Student: An exposed phenylalanine sits on a strand of this target, a putative periplasmic pilin chaperone from Escherichia coli, facing a nanobody.

Target: MLHHHYWYLKQDKNTKIRINRVGGQLPIDRESLFILNIAALPAQEQNSQLKNENQLQVAVRNRMKIFYRPETLSGNPLDAYQQLRWSRNNEAVTVFNPTPWYVTLYNLSIDGKSINGGMVAPFSHRQQDWCQRQGYCEINWQTLDLYNNALPVWSVKLNVLQNNAMGAVAIHG

Starting nanobody: QVQLQESGGGLVQPGGSLRLSCAASGSISSLDYMGWYRQPPGKQREWVATILSSGITFYADSVKGRFAISRDNAKNTVYLQMNDLKPEDTAVYYCNAYWGTITSWGQGTQVTVSS

Co-folded model of the target and the binder:
Amino acid sequence: MLHHHYWYLKQDKNTKIRINRVGGQLPIDRESLFILNIAALPAQEQNSQLKNENQLQVAVRNRMKIFYRPETLSGNPLDAYQQLRWSRNNEAVTVFNPTPWYVTLYNLSIDGKSINGGMVAPFSHRQQDWCQRQGYCEINWQTLDLYNNALPVWSVKLNVLQNNAMGAVAIHG
Amino acid sequence: QVQLQESGGGLVQPGGSLRLSCAASGSISSLDYMGWYRQPPGKQREWVATILSSGITFYADSVKGRFAISRDNAKNTVYLQMNDLKPEDTAVYYCNAYWGTITSWGQGTQVTVSS
Repeated sequence: MLHHHYWYLKQDKNTKIRINRVGGQLPIDRESLFILNIAALPAQEQNSQLKNENQLQVAVRNRMKIFYRPETLSGNPLDAYQQLRWSRNNEAVTVFNPTPWYVTLYNLSIDGKSINGGMVAPFSHRQQDWCQRQGYCEINWQTLDLYNNALPVWSVKLNVLQNNAMGAVAIHG
Repeated sequence: QVQLQESGGGLVQPGGSLRLSCAASGSISSLDYMGWYRQPPGKQREWVATILSSGITFYADSVKGRFAISRDNAKNTVYLQMNDLKPEDTAVYYCNAYWGTITSWGQGTQVTVSS
């Protein structure tokens, strides 16, 4: 359950937000993902409610991903996007993440058409009707490092009935 | 709420075969997948094979062509047939299962491949 906390920010001031986990144990064999939503509401004049018909209120929302990474995990999470496995049955594409890390599918494209890739959770799969043509379906993706830099493009080509395909780095000349 | 019990591990000579079993109990009708991971001595746990409820299978390159994962939905059991075993296949093998947002792990079964 999320609680709403409100505070006033003055110009050139910083504030600290304490995040406490209030229940449950987290898995020690994989990353966990949490979403923190912070809404910044504009300050209003004391008499603005008397004139509220003439004012547009805009809330600024920040949505931050928080990853909990147990110390028992080892290896490089940035290599995980290379380890994805792919299957296709007609239009349906299944991507499996065999790693303990979340993998962001950044700049995902299907036969050159960009789509929103989202993420593949640890030890999890997603299935989407991504391949709409009868021949080979080409899938390209990247992921992001901690500084939002895109890592090299990886690519896979899937036959209409394809099992257990692994991508390879795409090299542009 | 899903409990997993591995069996079938043991000592085998190189080139031999073993069949691992993982029986799932509890509310498993909505399982998304079951699979196998292994942890070799002194190394990180590594993925071996996965079978989805649809029957789609995935394999690590190191075991492709030698290992076969299968699933008996009536018995709620996944199997790993391991053929042409090599010393580098020596590890504790863990079964896992995923349903919804929950992953369950078994306790592991030791496989040792040595002369």

What surrounds that ring?

Tutor: It is the target's Phe123, followed by Ser124 and His125. The site also includes Phe96 and Arg85 on strands, and Asp29 and Arg30 in a loop. All structures and binding effects here are computed predictions, not laboratory measurements. Numbering is sequential along each chain, with no antibody scheme, and mutations are always in the binder.

Student: The first trial is T50V, in CDR2, where Thr50 rests against the target's Phe96. What happens?

Tutor: The prediction is about level, so Thr50 stays. Valine keeps the contact, and its similar shape suggests that the hydroxyl contributes little.

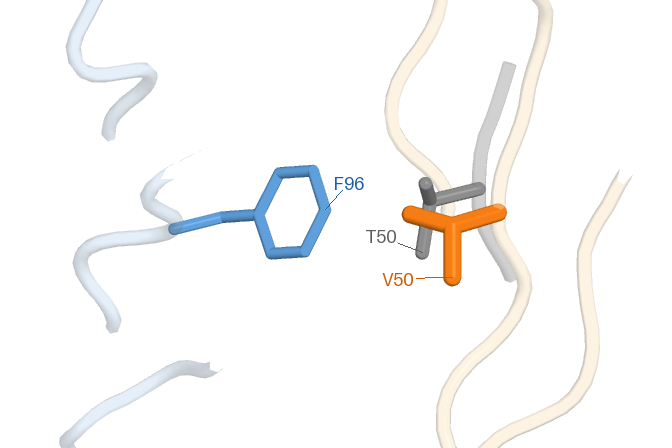
T50V beside target Phe96, with the old side chain gray, the new one orange and target residues blue. In every panel, a dashed line is a polar contact in that particular model; the description keeps to bonds found in a majority of the models.

Student: What about L52V+I102T? Leu52 in CDR2 leans on target His125, while Ile102 in CDR3 has no steady contact.

Tutor: The pair comes out behind in the prediction, with no reliable placement on the target. Valine may be too short to reach His125, but neither mutation is isolated.

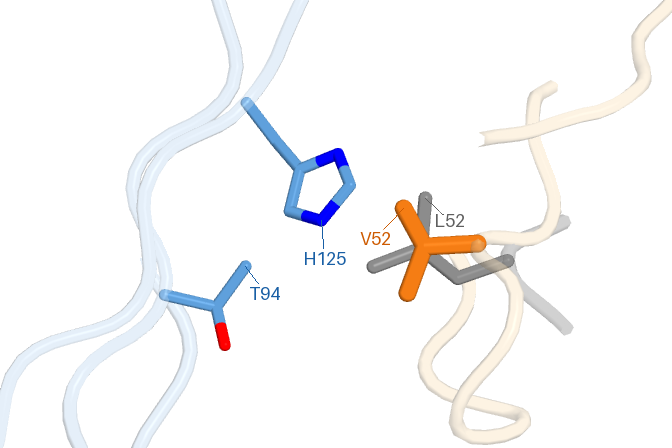
L52V with target Thr94 and His125.

Student: Next is Y33G+F58S. Tyr33 in CDR1 touches target Phe123 and Ser124 and hydrogen-bonds to the Phe123 backbone. Phe58 in CDR2 covers target Arg85, Trp86, Ser87, Thr94, Phe96 and Asn164.

Tutor: This is predicted to diminish binding greatly, and the binder's position becomes uncertain. Removing both rings probably strips away considerable contact surface, though their shares cannot be separated.

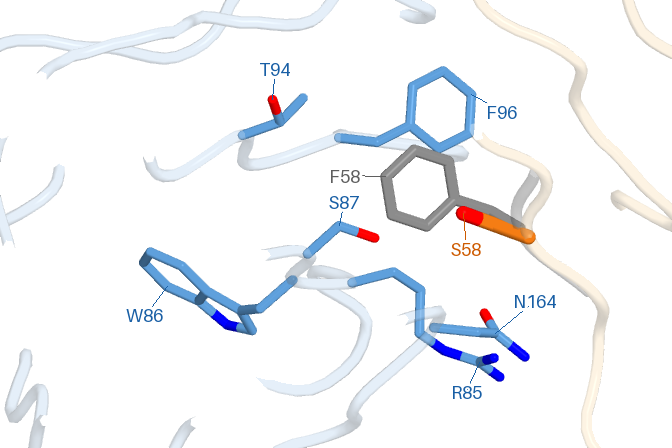
F58S, laid onto the earlier design's pose, with target Arg85, Trp86 and Phe96.

Student: And I56L? Ile56 in CDR2 only grazes target Ser87 and Thr94.

Tutor: The calculation has no real preference, and Ile56 remains. Leucine sits more fully against both residues, but that extra contact apparently adds little.

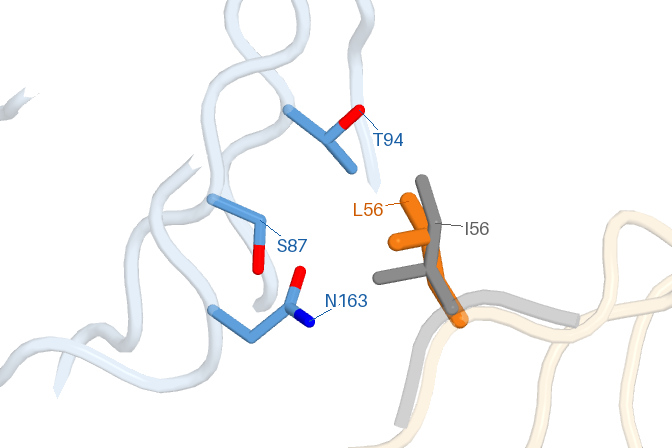
I56L with target Ser87, Thr94 and Asn163.

Student: D32Y+Y33R changes CDR1, where Asp32 brushes target His125 and Tyr33 meets target Phe123 and Ser124. How does it fare?

Tutor: It is disfavored by the calculation, which finds no convincing arrangement. Added bulk at 32 or positive charge at 33 could be responsible.

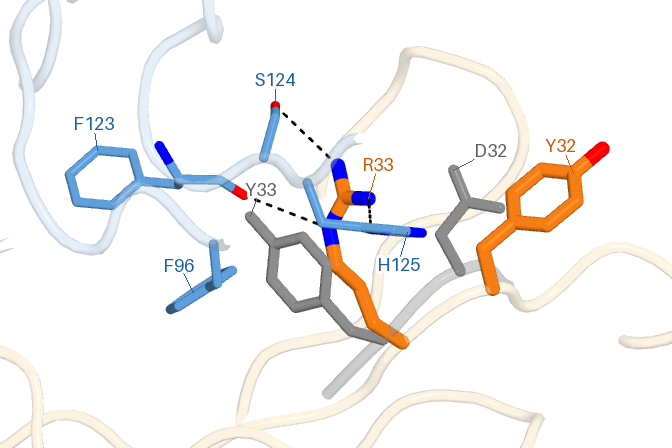
D32Y+Y33R with target Phe96, Phe123, Ser124 and His125.

Student: In T101S+I102T, neither original CDR3 residue touches the target consistently. What follows?

Tutor: The pair comes out ahead in the prediction and becomes the best design so far. Ser101 just reaches target Arg30, and Thr102 has no steady partner, so the contacts hardly explain the gain. Smaller side chains might suit the loop's shape.

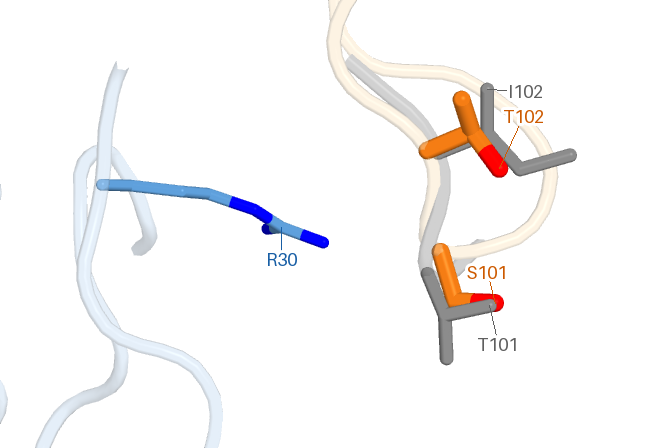
T101S+I102T near target Arg30.

Student: On that design comes D32L+L52M. Asp32 skims target His125, and Leu52 presses against it.

Tutor: The calculation strongly disfavors it and cannot place the binder with confidence. Both replacements are hydrophobic, so greasiness alone seems insufficient here. Leucine's branched shape at 52 or the carboxylate at 32 may matter.

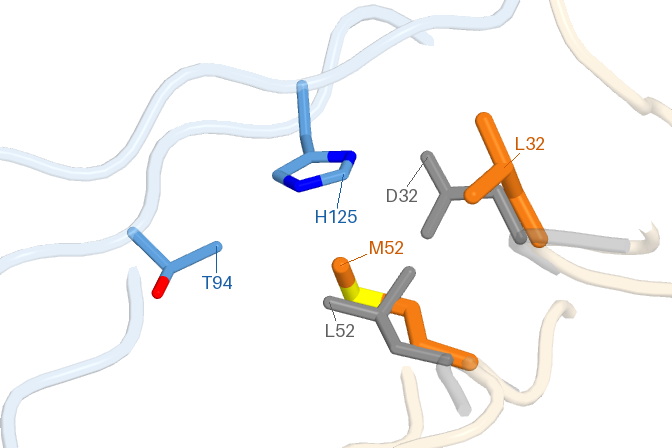
D32L+L52M with target Thr94 and His125.

Student: What of T57I? Thr57 in CDR2 has only glancing contact with target Ser87 and Asn164.

Tutor: It is predicted to boost binding greatly, and it is carried forward. Ile57 itself merely grazes Asn164. Elsewhere, binder Tyr33 gains target Phe96, and the binder's Ser101 backbone hydrogen-bonds to target Arg30. Contacts from binder Tyr33, Phe58 and Trp105 to target Ser124, Thr94 and Asp29, respectively, disappear. The effect looks indirect, perhaps because isoleucine favors strand geometry and steadies the neighboring binder residues.

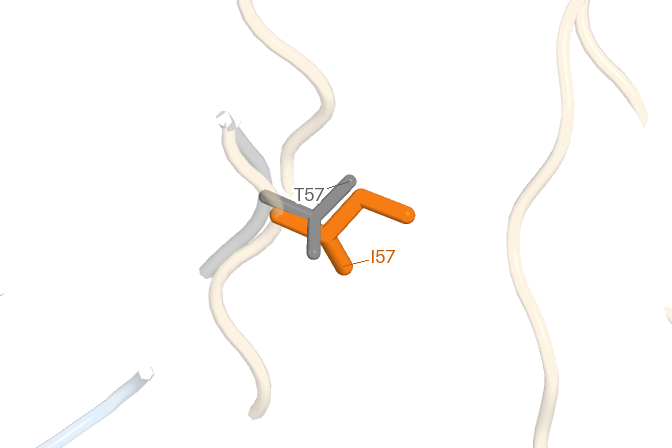
T57I, with no target residue close enough to be drawn.

Student: Then comes T50V+I56Q. Thr50 touches target Phe96, and Ile56 now lies against target Thr94.

Tutor: That falls far behind in the prediction. Val50 keeps its contact and Gln56 adds a hydrogen bond to Thr94, but binder Asp32 loses the hydrogen bond and packing it had with target His125. T50V alone was neutral in an earlier design, so suspicion leans toward glutamine. A new hydrogen bond need not repay the cost of taking a polar group out of water.

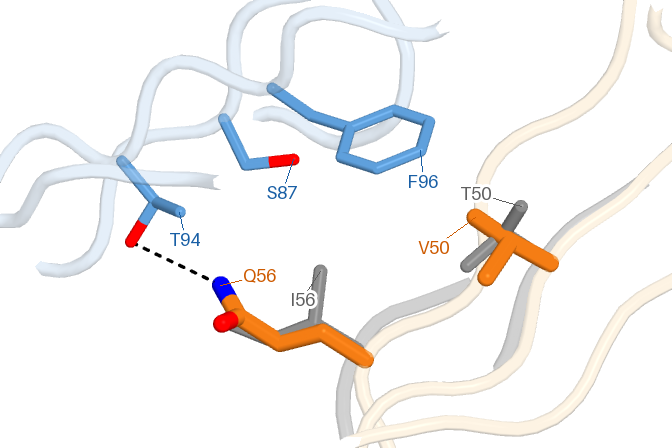
T50V+I56Q with target Ser87, Thr94 and Phe96.

Student: How about L52S+F58S? Leu52 meets target His125, and Phe58 spans the patch around target Arg85 and Phe96.

Tutor: Predicted binding is greatly diminished, with no dependable binding geometry. Small, polar serines probably leave both surfaces poorly covered.

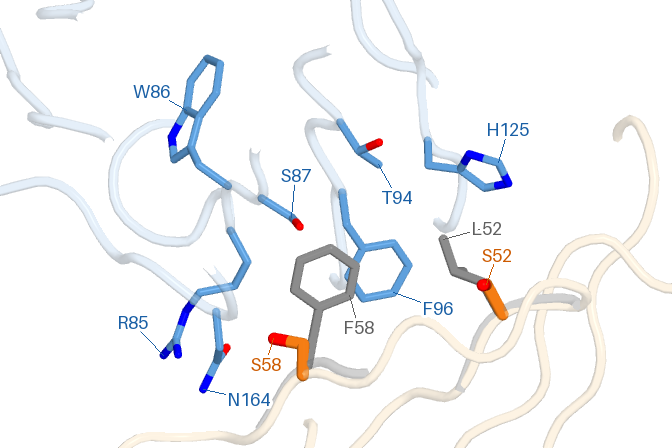
L52S+F58S, laid onto the earlier design's pose, with target Arg85, Phe96 and His125.

Student: L52A+I56V alters the residues against target His125 and Thr94, respectively. What is the result?

Tutor: It is heavily disfavored by the calculation, and the complex is poorly defined. Both side chains stay nonpolar but shrink, which suggests that reach matters at one or both positions.

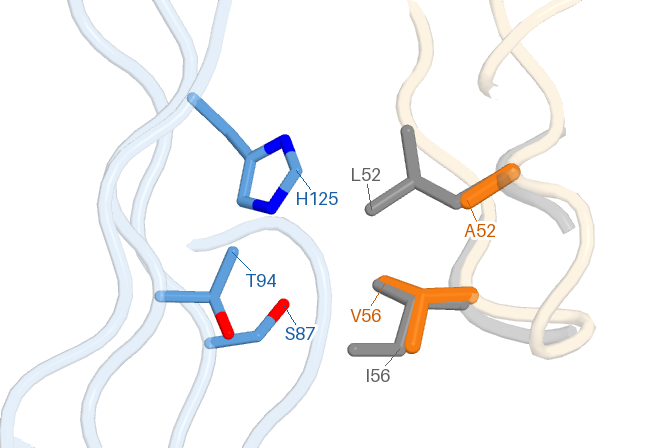
L52A+I56V with target Ser87, Thr94 and His125.

Student: And T50D, at the threonine against target Phe96?

Tutor: This single mutation comes out far behind in the prediction, leaving no trustworthy placement. Threonine and valine both fit here, so the likely problem is burying a negative charge against an aromatic ring.

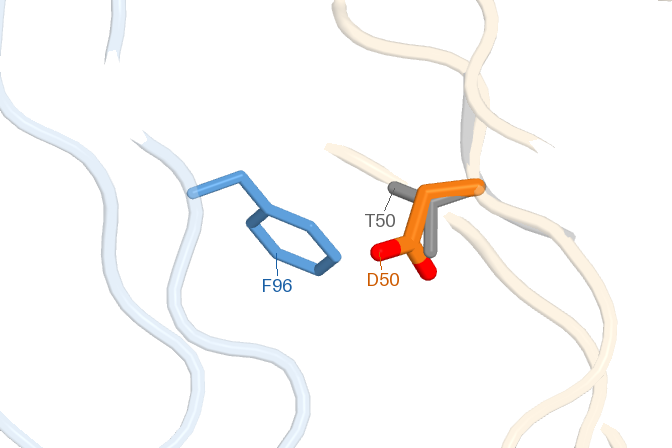
T50D, laid onto the earlier design's pose, with target Phe96.

Student: In L52D+T103P, Leu52 starts against target His125, and Thr103 in CDR3 hydrogen-bonds to target Arg30.

Tutor: A large drop in binding is predicted, and the calculation settles on no clear orientation. Aspartate replaces a nonpolar contact with a charge, while proline removes a hydroxyl and constrains the backbone. Either could be costly.

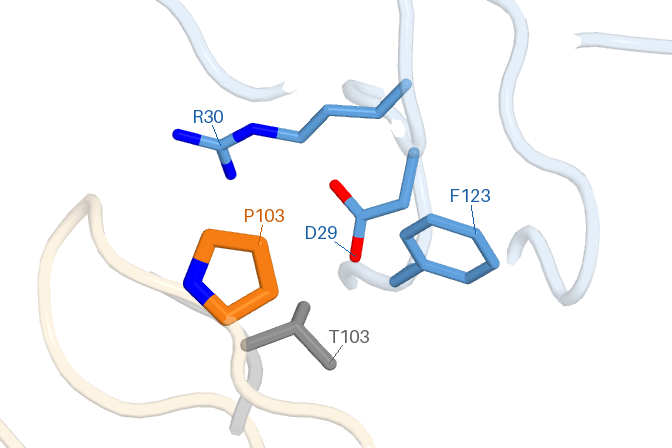
T103P with target Asp29, Arg30 and Phe123.

Student: What does S101N do? Ser101 bonds to target Arg30 through its backbone.

Tutor: It comes out about even in the prediction and is not kept. Asn101 retains that bond, as a backbone interaction plausibly would, although binder Thr103 loses its own bond to Arg30.

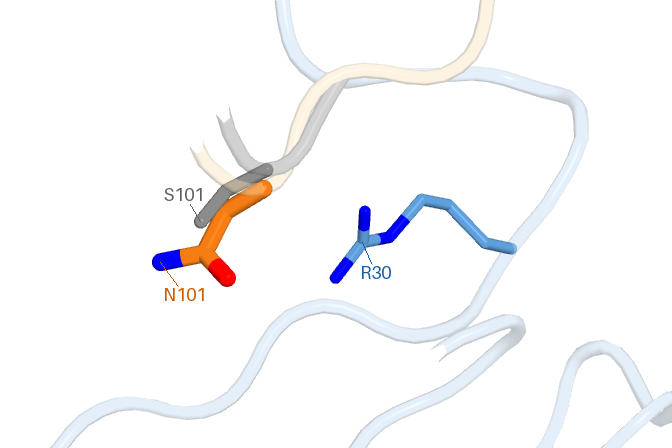
S101N beside target Arg30.

Student: Next is Y98H, in CDR3, where Tyr98 lies against target Phe123 and Ser124.

Tutor: Predicted binding is essentially unchanged, so tyrosine stays. His98 still touches Phe123 and hydrogen-bonds to its backbone, perhaps offsetting the lost Ser124 contact.

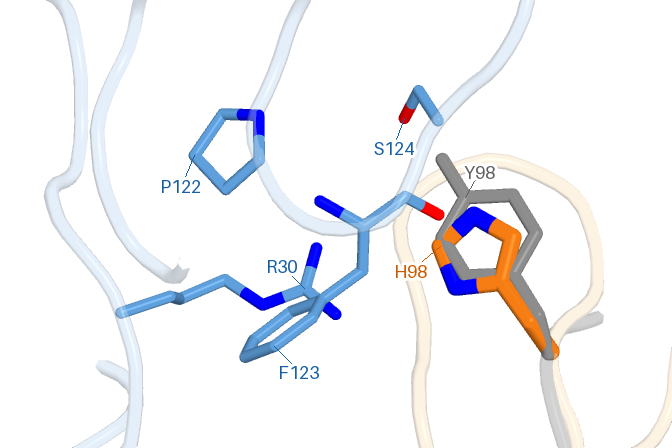
Y98H with target Arg30, Pro122, Phe123 and Ser124.

Student: And Y33W+I57L? Tyr33 now contacts target Phe96, Phe123 and His125 and bonds to the Phe123 backbone. Ile57 grazes target Asn164.

Tutor: The calculation neither favors nor disfavors it, and it is set aside. Trp33 keeps both phenylalanines and the hydrogen bond but misses His125, while Leu57 remains marginal. Binder Asp32 stops packing against His125, and binder Thr103 loses its bond to target Arg30. The larger ring brings no evident benefit, and leucine seems a workable alternative at 57.

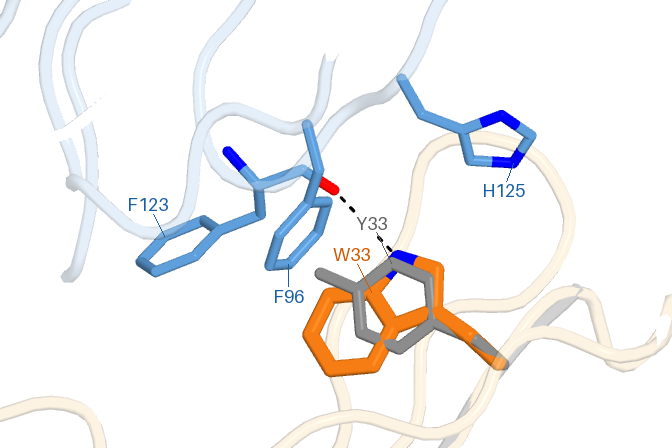
Y33W with target Phe96, Phe123 and His125.

Student: What about Y33S+T103I? Tyr33 has those same contacts with target Phe96, Phe123 and His125, and Thr103 hydrogen-bonds to target Arg30.

Tutor: The pair is favored by the calculation and becomes the best design so far. Ser33 only brushes Phe123, and binder Asp32 no longer rests on His125, but Ile103 lies against both Arg30 and Phe123. Nonpolar contact with the arginine's carbon chain and the ring may outweigh the lost bonds, although neither mutation is isolated. Tyr33 is evidently dispensable here, which casts more suspicion on F58S in the earlier Y33G+F58S trial.

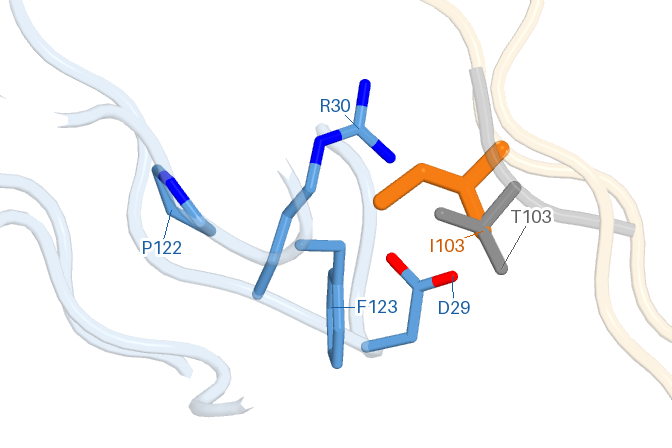
T103I with target Asp29, Arg30, Pro122 and Phe123.

Student: Then I56V+F58V. Ile56 touches target Thr94, and Phe58 covers target Arg85, Trp86, Ser87, Phe96 and Asn164.

Tutor: It is predicted to diminish binding sharply and is dropped. Val58 keeps Arg85, Phe96 and Asn164 but loses Trp86 and Ser87. Val56 leaves Thr94 and just skims target Ser87 and Asn163, while binder Tyr98 loses its contact with target Phe123. The valines probably cover too little surface.

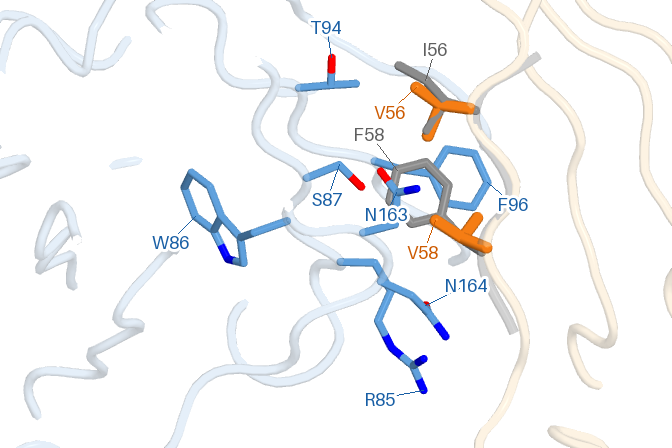
I56V+F58V with target Arg85, Trp86, Ser87, Thr94 and Phe96.

Student: Which design is best overall?

Tutor: The one carrying Y33S+T57I+T101S+I102T+T103I. It comes out far ahead of the start in the prediction, with a confidently modelled interface.

Final nanobody: QVQLQESGGGLVQPGGSLRLSCAASGSISSLDSMGWYRQPPGKQREWVATILSSGIIFYADSVKGRFAISRDNAKNTVYLQMNDLKPEDTAVYYCNAYWGSTISWGQGTQVTVSS

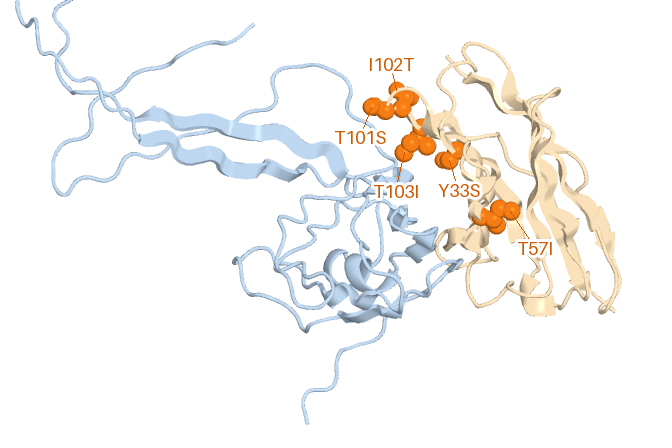
The final complex, with the target pale blue, the binder pale orange and side chains that differ from the start as orange spheres.

Student: So what does this target want from a binder?

Tutor: The predictions favor covering its two phenylalanines. Around target Phe96, that means binder Trp47, a small uncharged residue at 50 and the broad ring of Phe58. Around target Phe123, it means binder Tyr37, Trp105, Ile103 and a ring at 98, either tyrosine or histidine. Position 33 need not be aromatic, at least alongside Ile103.

They also favor binder Leu52 against target His125, isoleucine or leucine at 56 by target Thr94, and isoleucine over threonine at 57, despite its scant contact. Ser101 and Thr102 are favored as a pair.

Polar contacts complete the modelled interface, though no trial mutates these residues. Binder Asp61 forms a salt bridge with target Arg85, and the binder's Tyr59 backbone bonds to target Arg85 and Asn164. Binder Gln44, Trp105 and Tyr37 hydrogen-bond to target Ser74, Asp29 and the Pro98 backbone, respectively.

The clearest thing to avoid is aspartate at 50. The predictions also argue against replacing Leu52, shrinking Phe58, or putting valine or glutamine at 56, although that evidence comes entirely from paired mutations.